# Tuning a nanobody's loops against AF_1994

A loop tyrosine, followed in sequence by a tryptophan between two aspartates, stood out on the target, the uncharacterized protein AF_1994 from Archaeoglobus fulgidus.

Target sequence: SVTVGHTTVYYTNVPDAKAEVLAGYLQEEFGFTSDTDILLSMSGNEYEVRIPSSYSSPSEVEESFKVYFALLASRVSEEVFFGSPVKLVLVTHQNDELFAVKNQYSFEKAGRVFVYFKGVDREQAFNLANYLESLVGENYDWDVIFEQSEGVYHVVPFVGINDASELTPEMENSYQSMATELEDVLGGDVVVHLVNFEGYEVAAFEG

Starting nanobody (VHH): QGQLVESGGGLVQPGGSLRLSCADAGSTFSNYYMAWYRQAPGKERELVARITSGDSTNYADFVKGRFTISRDNAKSTLYLQMNSLKPEDTAMYYCARVRYSGSRFGTDYWGQGTRVTVSA

The two are predicted to dock like this:
Amino acid sequence: SVTVGHTTVYYTNVPDAKAEVLAGYLQEEFGFTSDTDILLSMSGNEYEVRIPSSYSSPSEVEESFKVYFALLASRVSEEVFFGSPVKLVLVTHQNDELFAVKNQYSFEKAGRVFVYFKGVDREQAFNLANYLESLVGENYDWDVIFEQSEGVYHVVPFVGINDASELTPEMENSYQSMATELEDVLGGDVVVHLVNFEGYEVAAFEG
Amino acid sequence: QGQLVESGGGLVQPGGSLRLSCADAGSTFSNYYMAWYRQAPGKERELVARITSGDSTNYADFVKGRFTISRDNAKSTLYLQMNSLKPEDTAMYYCARVRYSGSRFGTDYWGQGTRVTVSA
């Protein structure tokens, strides 16, 4: 095993250095203050990371946490395992499975703007991250999904409103301007889709 | 990551009022849904109230109009005005960033809590 702070990783078929990077990453991500035992294994070409929690049943796990956990799988894949397939498993203290996700995206960042991308070039994801960070600054937490479909770039920022009724004219103008500017930044047609933290779309803006 | 700091708890008689505050140091407060949770001894942590960055609010059924959540984005501060307090409201009260609304997980996104005790 290997320990960083309160995070101990028990591992099989994984190099010591990778287990240590994982321990440090999860300690920083979750800030565990009680001793926490993480199980790490590799089967085939997929890493499995089992993360304990105080949840006692699947129904207790909030939808916004499931969205977060799914994005975290992509960050762990890129930041710890160099893009290798990762399965994150949320478990009880008795190691009973509550919820599992696999990484679905590659990952880029600028400051604290996190871009999760699929079907686009890493350079474009980096350009998007830098553009957004230039608007909001280096300390703004922002998760953004970035995909391309049928020649259109889809930019999907997570936003702190529940539905369209909370959308102000100022927000509409700002995101419409963003959609238009992003066509120059990305070099093609853009749609900006605002999603709430449960993953439901609340508005869309065509560039 | 920023740290949430709750204050304003204390001992109060039934029917009394308290105002809880939560300061969100070192974070972009306006980017989050914010929430108050509470945990009584021997019970699970439960949602009390949630507020979006656009000031849309949601309350647990047990609140029944007695509590009001609000936020001041300029001061990066979340509030909970608690009126008509009952002994059942006795608990530790926590503010949280809703993005990680998992009440049972390690928490850069939770505060330390402030205790509210309602007794005669």
């Amino acid at each position: 095993s290997v320990t960083v702070g309160h995070t101990t990783v028990y591992y099989t078929n994984v190099p010591d250095a990778k287990a240590e990077v994982l321990a440090g990453y999860l300690q920083e991500e979750f800030g565990f203050t009680s001793d926490t035992d993480i199980l790490l294994s590799m089967s085939g070409n997929e890493y499995e990371v089992r993360i304990p929690s105080s949840y006692s049943s699947p129904s207790e796990v909030e939808e916004s946490f499931k969205v977060y956990f799914a994005l975290l799988a992509s960050r762990v894949s890129e930041e710890v395992f160099f893009g290798s397939p990762v399965k994150l498993v949320l478990v009880t203290h008795q190691n009973d499975e509550l919820f599992a996700v696999k990484n679905q995206y590659s990952f880029e960042k600028a400051g604290r703007v996190f871009v999760y991308f699929k079907g686009v070039d890493r350079e474009q994801a980096f350009n998007l991250a830098n553009y957004l960070e230039s608007l909001v600054g280096e300390n703004y937490d922002w998760d953004v999904i970035f995909e391309q479909s049928e020649g259109v770039y889809h930019v999907v920022p997570f936003v702190g409103i529940n539905d369209a009724s909370e959308l102000t004219p100022e927000m509409e103008n700002s995101y419409q301007s963003m959609a238009t500017e992003l066509e120059d930044v990305l070099g093609g047609d853009v749609v900006v889709h605002l999603v709430n933290f449960e993953g439901y779309e609340v508005a869309a803006f065509e560039g | 990551q920023g740290q949430l700091v709750e204050s304003g708890g204390g001992l109060v008689q039934p029917g009394g009022s308290l105002r809880l505050s939560c300061a969100d140091a070192g974070s972009t407060f306006s980017n989050y849904y914010m929430a108050w949770y509470r945990q009584a001894p021997g019970k699970e942590r439960e949602l009390v109230a949630r507020i979006t960055s656009g000031d849309s609010t949601n309350y647990a059924d047990f609140v029944k109009g007695r509590f009001t959540i609000s936020r001041d984005n300029a001061k990066s501060t979340l509030y909970l005005q608690m009126n008509s307090l009952k002994p059942e409201d006795t608990a530790m009260y926590y503010c949280a960033r809703v993005r990680y609304s998992g009440s049972r997980f390690g928490t850069d996104y939770w505060g330390q809590g402030t205790r509210v005790t309602v007794s005669a």

Every structure and outcome here was computed, and none was measured. In each round, a script mutated the best binder so far, called the baseline. Numbering ran sequentially along each chain, without an antibody scheme.

## Round 1: N31->D

Carrying N31->D, the binder was predicted to fare as poorly as the baseline. The mutation put a negative charge in CDR1, the first binding loop. Neither design could be placed reliably on the target, so no contacts could explain the result.

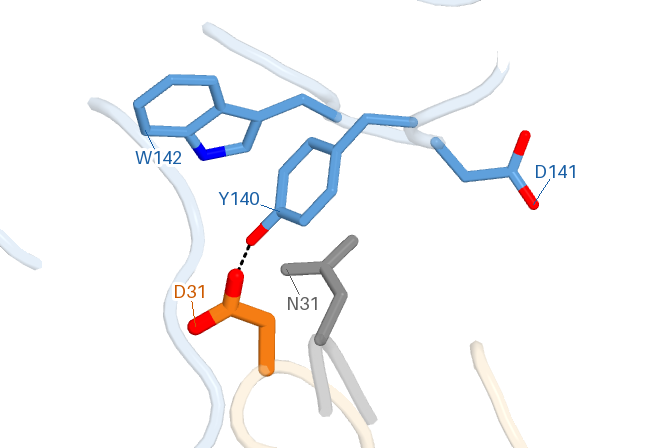
Binder mutation N31->D, with the old side chain gray, the new one orange and target Y140, D141 and W142 blue. These views use one predicted model apiece and draw its polar contacts as dashes; the description keeps to bonds found in a majority of the models.

## Round 2: G54->Y/Y100->I

In modelled binding, the G54->Y/Y100->I variant was just as poor as the baseline. CDR2 gained an aromatic ring and CDR3 lost one, but the binder's placement remained uncertain.

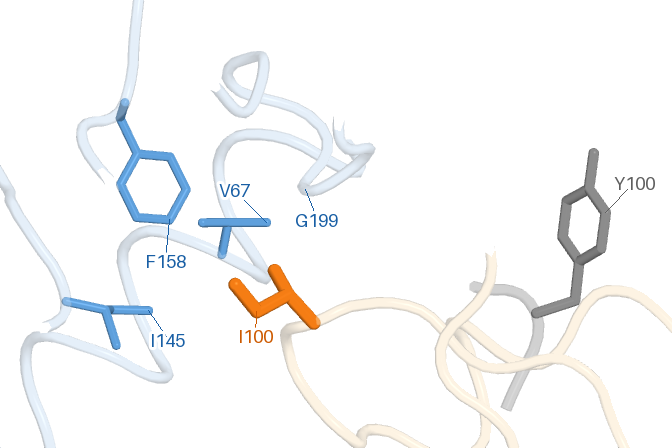
Y100->I with target V67, I145, F158 and G199, the old binder superimposed on the new pose.

## Round 3: S30->Y/N31->D

With S30->Y/N31->D in place, the binder was expected to bind no better. Pairing a bulky tyrosine with the CDR1 aspartate still gave no dependable complex.

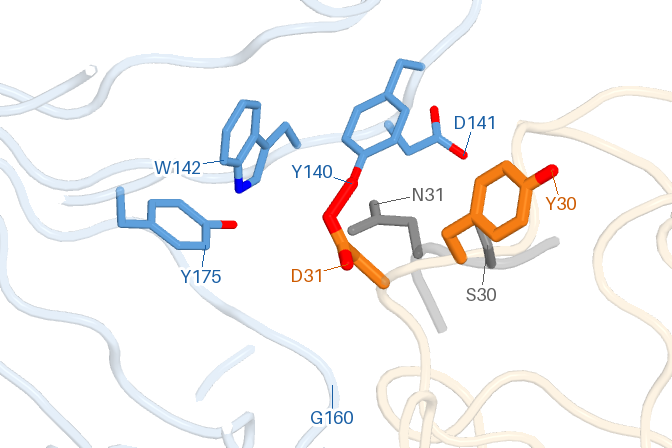
S30->Y/N31->D with target Y140, D141, W142, G160 and Y175.

## Round 4: N31->S/S103->L

Carrying N31->S/S103->L, the binder remained equally poor in predicted binding. A smaller polar residue in CDR1 and a hydrophobic one in CDR3 left its orientation unresolved.

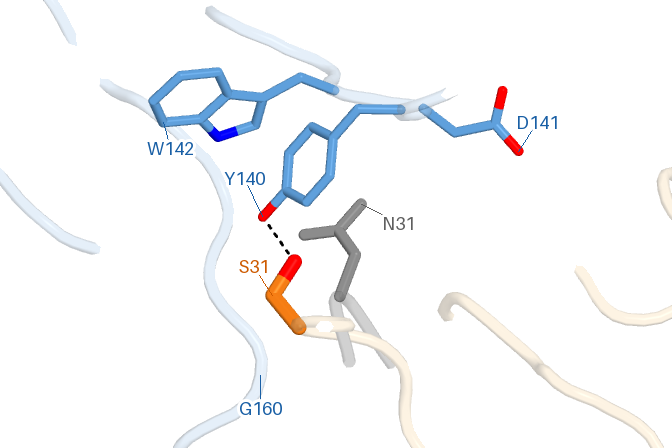
N31->S with target Y140, D141, W142 and G160.

## Round 5: S53->N/S103->H

In computed binding, the S53->N/S103->H variant was essentially unchanged. Larger polar side chains in CDR2 and CDR3 produced no trustworthy contacts, and the starting design remained the baseline.

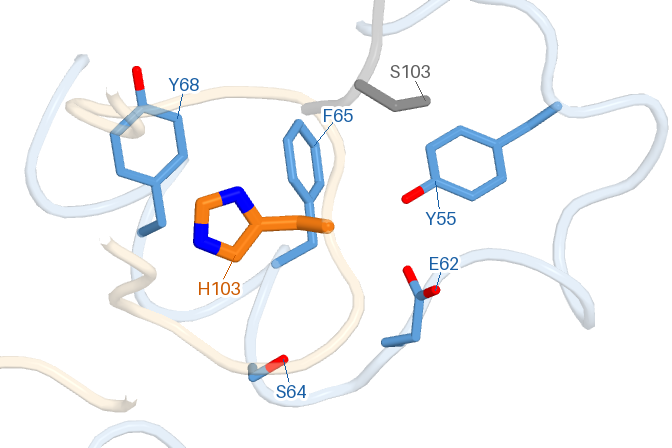
S103->H with target Y55, E62, S64, F65 and Y68, the old binder superimposed on the new pose.

## Round 6: N31->S/S101->P

With N31->S/S101->P in place, the binder was predicted to bind far better, and it became the baseline. A well-defined complex emerged. In CDR1, S31 nestled against target Y140 and W142, hydrogen bonding to Y140 and the backbone of D141. In CDR3, P101 rested on target F197, while its backbone hydrogen bonded to target S64.

The small serine probably suited a tight polar spot, and proline may have stiffened CDR3 in a useful shape. S31 had not rescued the design alongside L103 in round 4, and P101 was never tested alone, so the credit belonged to the pair.

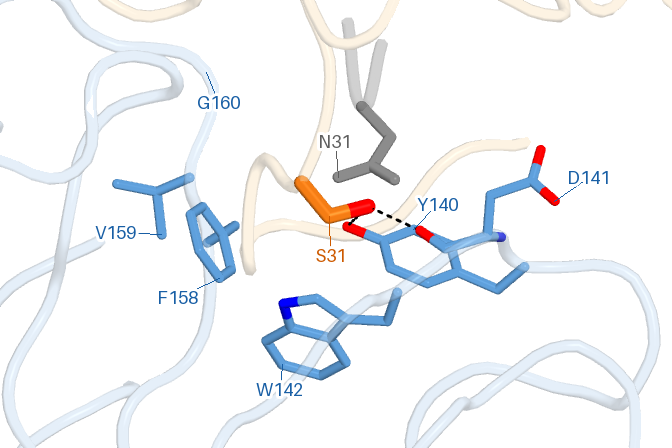
N31->S with target Y140, D141, W142, F158, V159 and G160.

## Round 7: F29->Y/S31->Y/D55->H/Y100->T

Carrying F29->Y/S31->Y/D55->H/Y100->T, the binder was severely impaired in predicted binding, and its placement became unreliable again. In the baseline, CDR1's F29 had sat among target L135, V136, W142, Y175 and M178, with binder S31 against target Y140. CDR3's Y100 had touched target V67, Y68, F158 and F197 and hydrogen bonded to D143. CDR2's D55 had made no consistent contact.

A hydroxyl in a hydrophobic pocket, crowding at position 31 or the missing ring at 100 could each have hurt, but their effects could not be separated.

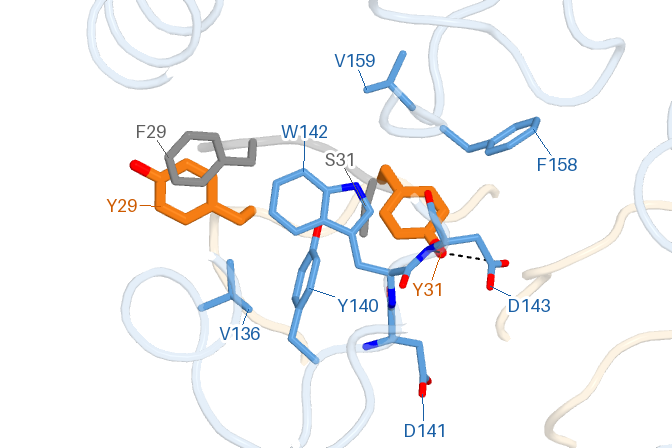
F29->Y/S31->Y with target V136, Y140, D141, W142, D143 and F158.

## Round 8: G54->N/G102->K/F105->N

In modelled binding, the G54->N/G102->K/F105->N variant was far worse, with no credible pose. CDR3's F105 had lain against target F30, F32, S53 and F65, a largely aromatic surface that asparagine would probably cover poorly. Binder G54 had only grazed target I161 and E166, and binder G102 target Y55 and E62. Replacing either glycine could nevertheless have strained its loop. The baseline stood.

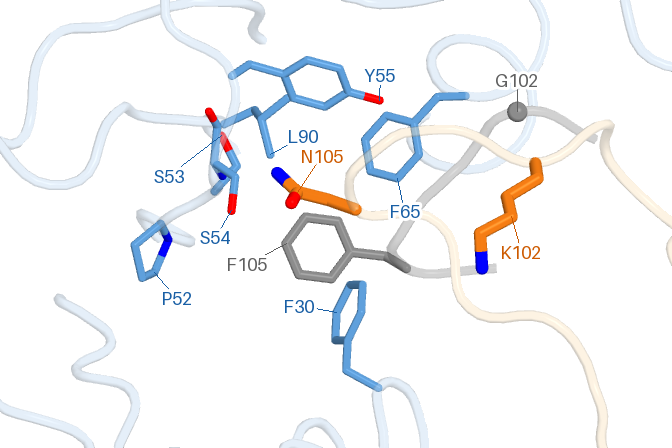
G102->K/F105->N with target F30, S53, Y55, F65 and L90.

## Round 9: S27->D/T28->P/V98->I/R104->S

With S27->D/T28->P/V98->I/R104->S in place, the binder was expected to bind better, and all four mutations were carried forward. In CDR1, D27 hydrogen bonded to target Y140, which serine had merely touched. P28 leaned on the same tyrosine, whereas threonine had contacted target E170. In CDR3, I98 brushed target F197 as valine had, and S104 settled against target Y55, which arginine had only skimmed.

Elsewhere, binder F29 gained a backbone hydrogen bond to target Y140 but lost touch with M178, and binder Y32 gained hydrogen bonds to target D141. A closer fit around this target loop plausibly explained the gain, though no mutation was isolated.

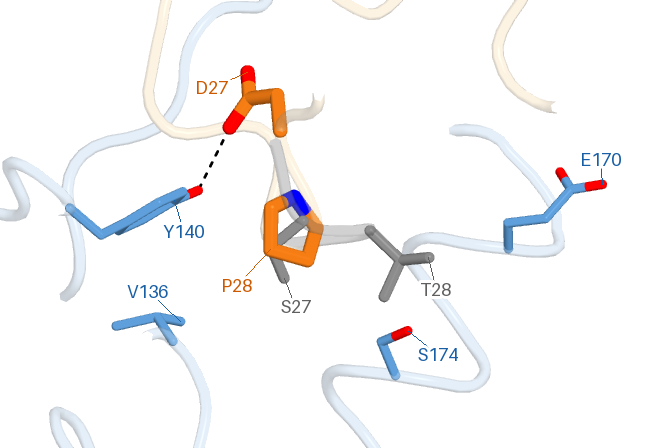
S27->D/T28->P with target V136, Y140, E170 and S174.

## Round 10: R99->H

Carrying R99->H, the binder fell far below the baseline in predicted binding. In CDR3, R99 had formed a salt bridge with target D143. Histidine still touched target D141 and F197 and added a hydrogen bond to the D141 backbone, but the bridge vanished. Binder S30 and Y32 also lost contacts with the target's Y140 loop, and gains at binder Q1 and F29 did not compensate.

This lone mutation suggested that arginine's reach and charge mattered, since histidine is shorter and usually neutral.

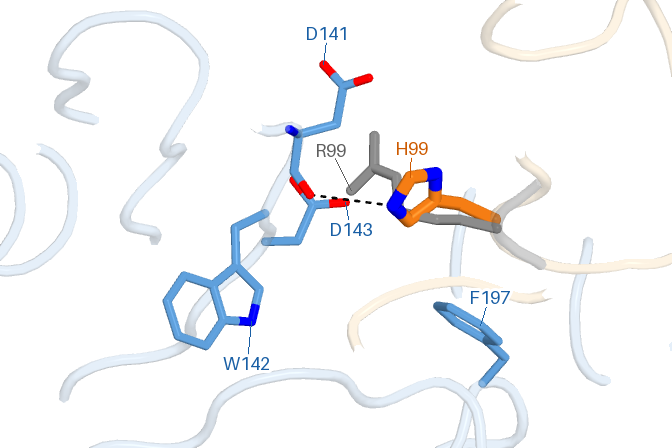
R99->H with target D141, W142, D143 and F197.

## Round 11: S103->N/S104->R

In computed binding, the S103->N/S104->R variant was about the same, and it was not kept. In CDR3, N103 pressed on target F65, which serine had only brushed. R104 stayed against target Y55 and added a salt bridge to E60. Among other shifts, binder Y100 lost contact with target V67. A new salt bridge thus did not guarantee progress, perhaps because pairing charges costs them favorable contact with water.

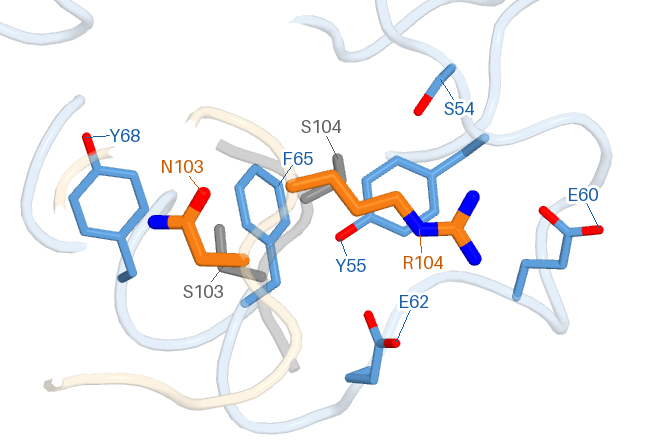
S103->N/S104->R with target Y55, E60, E62 and F65.

## Round 12: G102->S/S103->D/S104->R

With G102->S/S103->D/S104->R in place, the binder was predicted to bind slightly better, and it became the baseline. CDR3 positions 102 and 103 had previously made only glancing contact. Now S102 hydrogen bonded to target Y55 and E62 and touched F65. The backbone of D103 also bonded to target E62, although this left their negative charges close together. R104 again bridged to target E60 and bonded to the target's S54 backbone.

Since R104 had brought no clear gain in round 11, the new hydroxyl at 102 was a plausible contributor, though it was never tested alone.

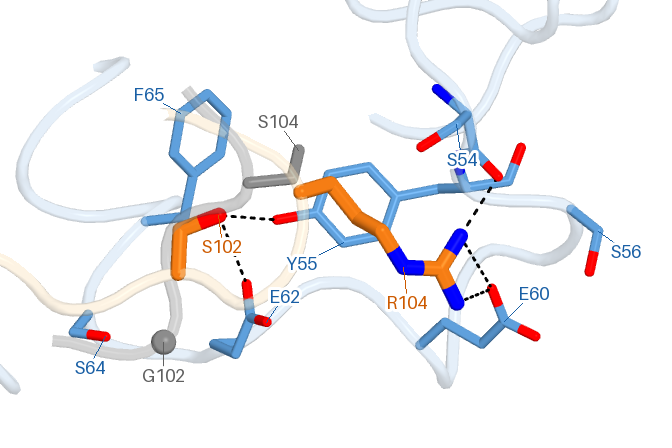
G102->S/S104->R with target S54, Y55, E60, E62 and F65.

## Round 13: I98->V/G106->T

Carrying I98->V/G106->T, the binder roughly matched the baseline in predicted binding and was set aside. Either side chain at 98 only skimmed target F197, and T106 grazed target F30 where glycine had made no lasting contact. Both CDR3 positions appeared peripheral.

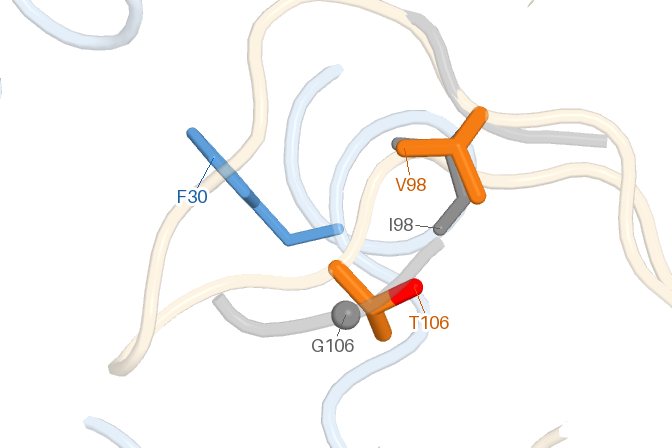
I98->V/G106->T with target F30.

## Round 14: I98->V/D103->N/G106->T

In modelled binding, the I98->V/D103->N/G106->T variant was about unchanged, so the baseline stayed. Binder V98 and T106 made little or no contact. N103 kept the backbone hydrogen bond to target E62 and replaced the charge clash with a side-chain hydrogen bond. The contacts did not explain why this friendlier chemistry brought no benefit.

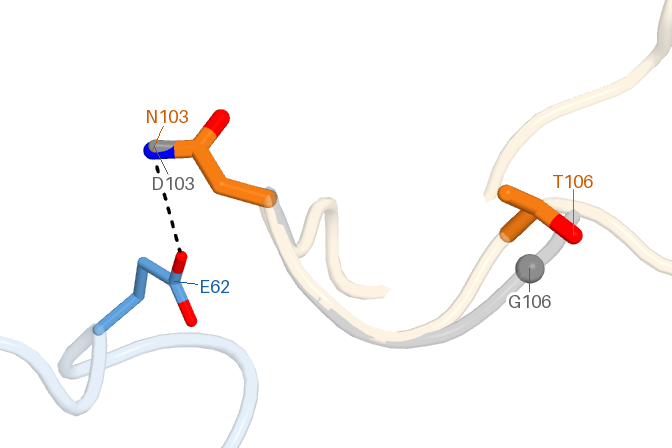
D103->N/G106->T with target E62.

## Round 15: I98->V/D103->G

With I98->V/D103->G in place, the binder was expected to bind about as well as the baseline, which was retained. V98 still brushed target F197, and G103 preserved the backbone hydrogen bond to target E62. Aspartate, asparagine and glycine had fared alike, suggesting that position 103 worked mainly through its backbone.

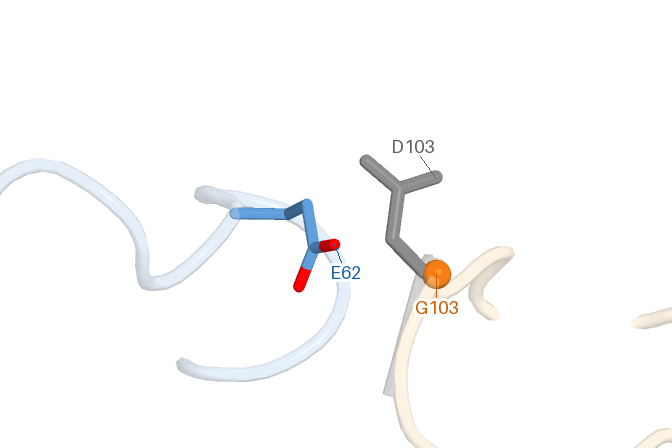
D103->G with target E62.

## The resulting design

The best design came from round 12, with a confidently modelled interface and far better predicted binding than the start. It carried S27->D/T28->P/N31->S/V98->I/S101->P/G102->S/S103->D, and position 104 had returned to arginine.

Final sequence: QGQLVESGGGLVQPGGSLRLSCADAGDPFSSYYMAWYRQAPGKERELVARITSGDSTNYADFVKGRFTISRDNAKSTLYLQMNSLKPEDTAMYYCARIRYPSDRFGTDYWGQGTRVTVSA

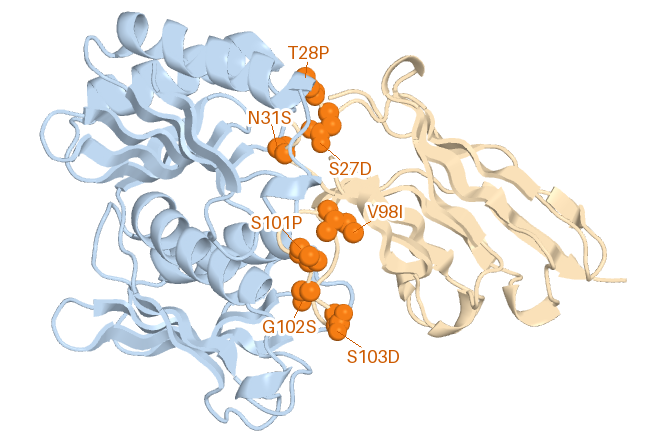
The whole final complex, with the target pale blue, the binder pale orange and side chains that differ from the start as orange spheres.

## What the target wanted

In CDR1, the predictions favored a close fit around target Y140, D141 and W142. This involved a hydrogen-bond acceptor at binder position 27, proline at 28, a small hydroxyl at 31 and tyrosine at 32, with F29 filling the adjacent hydrophobic pocket.

In CDR3, they favored arginine at 99 facing target D143, the only preference isolated by a single mutation. The best models also placed aromatic rings at 100 and 105 on hydrophobic patches, proline at 101 against target F197, and serine at 102 beside target Y55 and E62. Binder positions 98, 103, 104 and 106 tolerated some variation.

The predictions argued against histidine at 99. Less certainly, because these mutations came in groups, they discouraged a hydroxyl on F29, bulk at 31 or 102, and small polar replacements for Y100 or F105.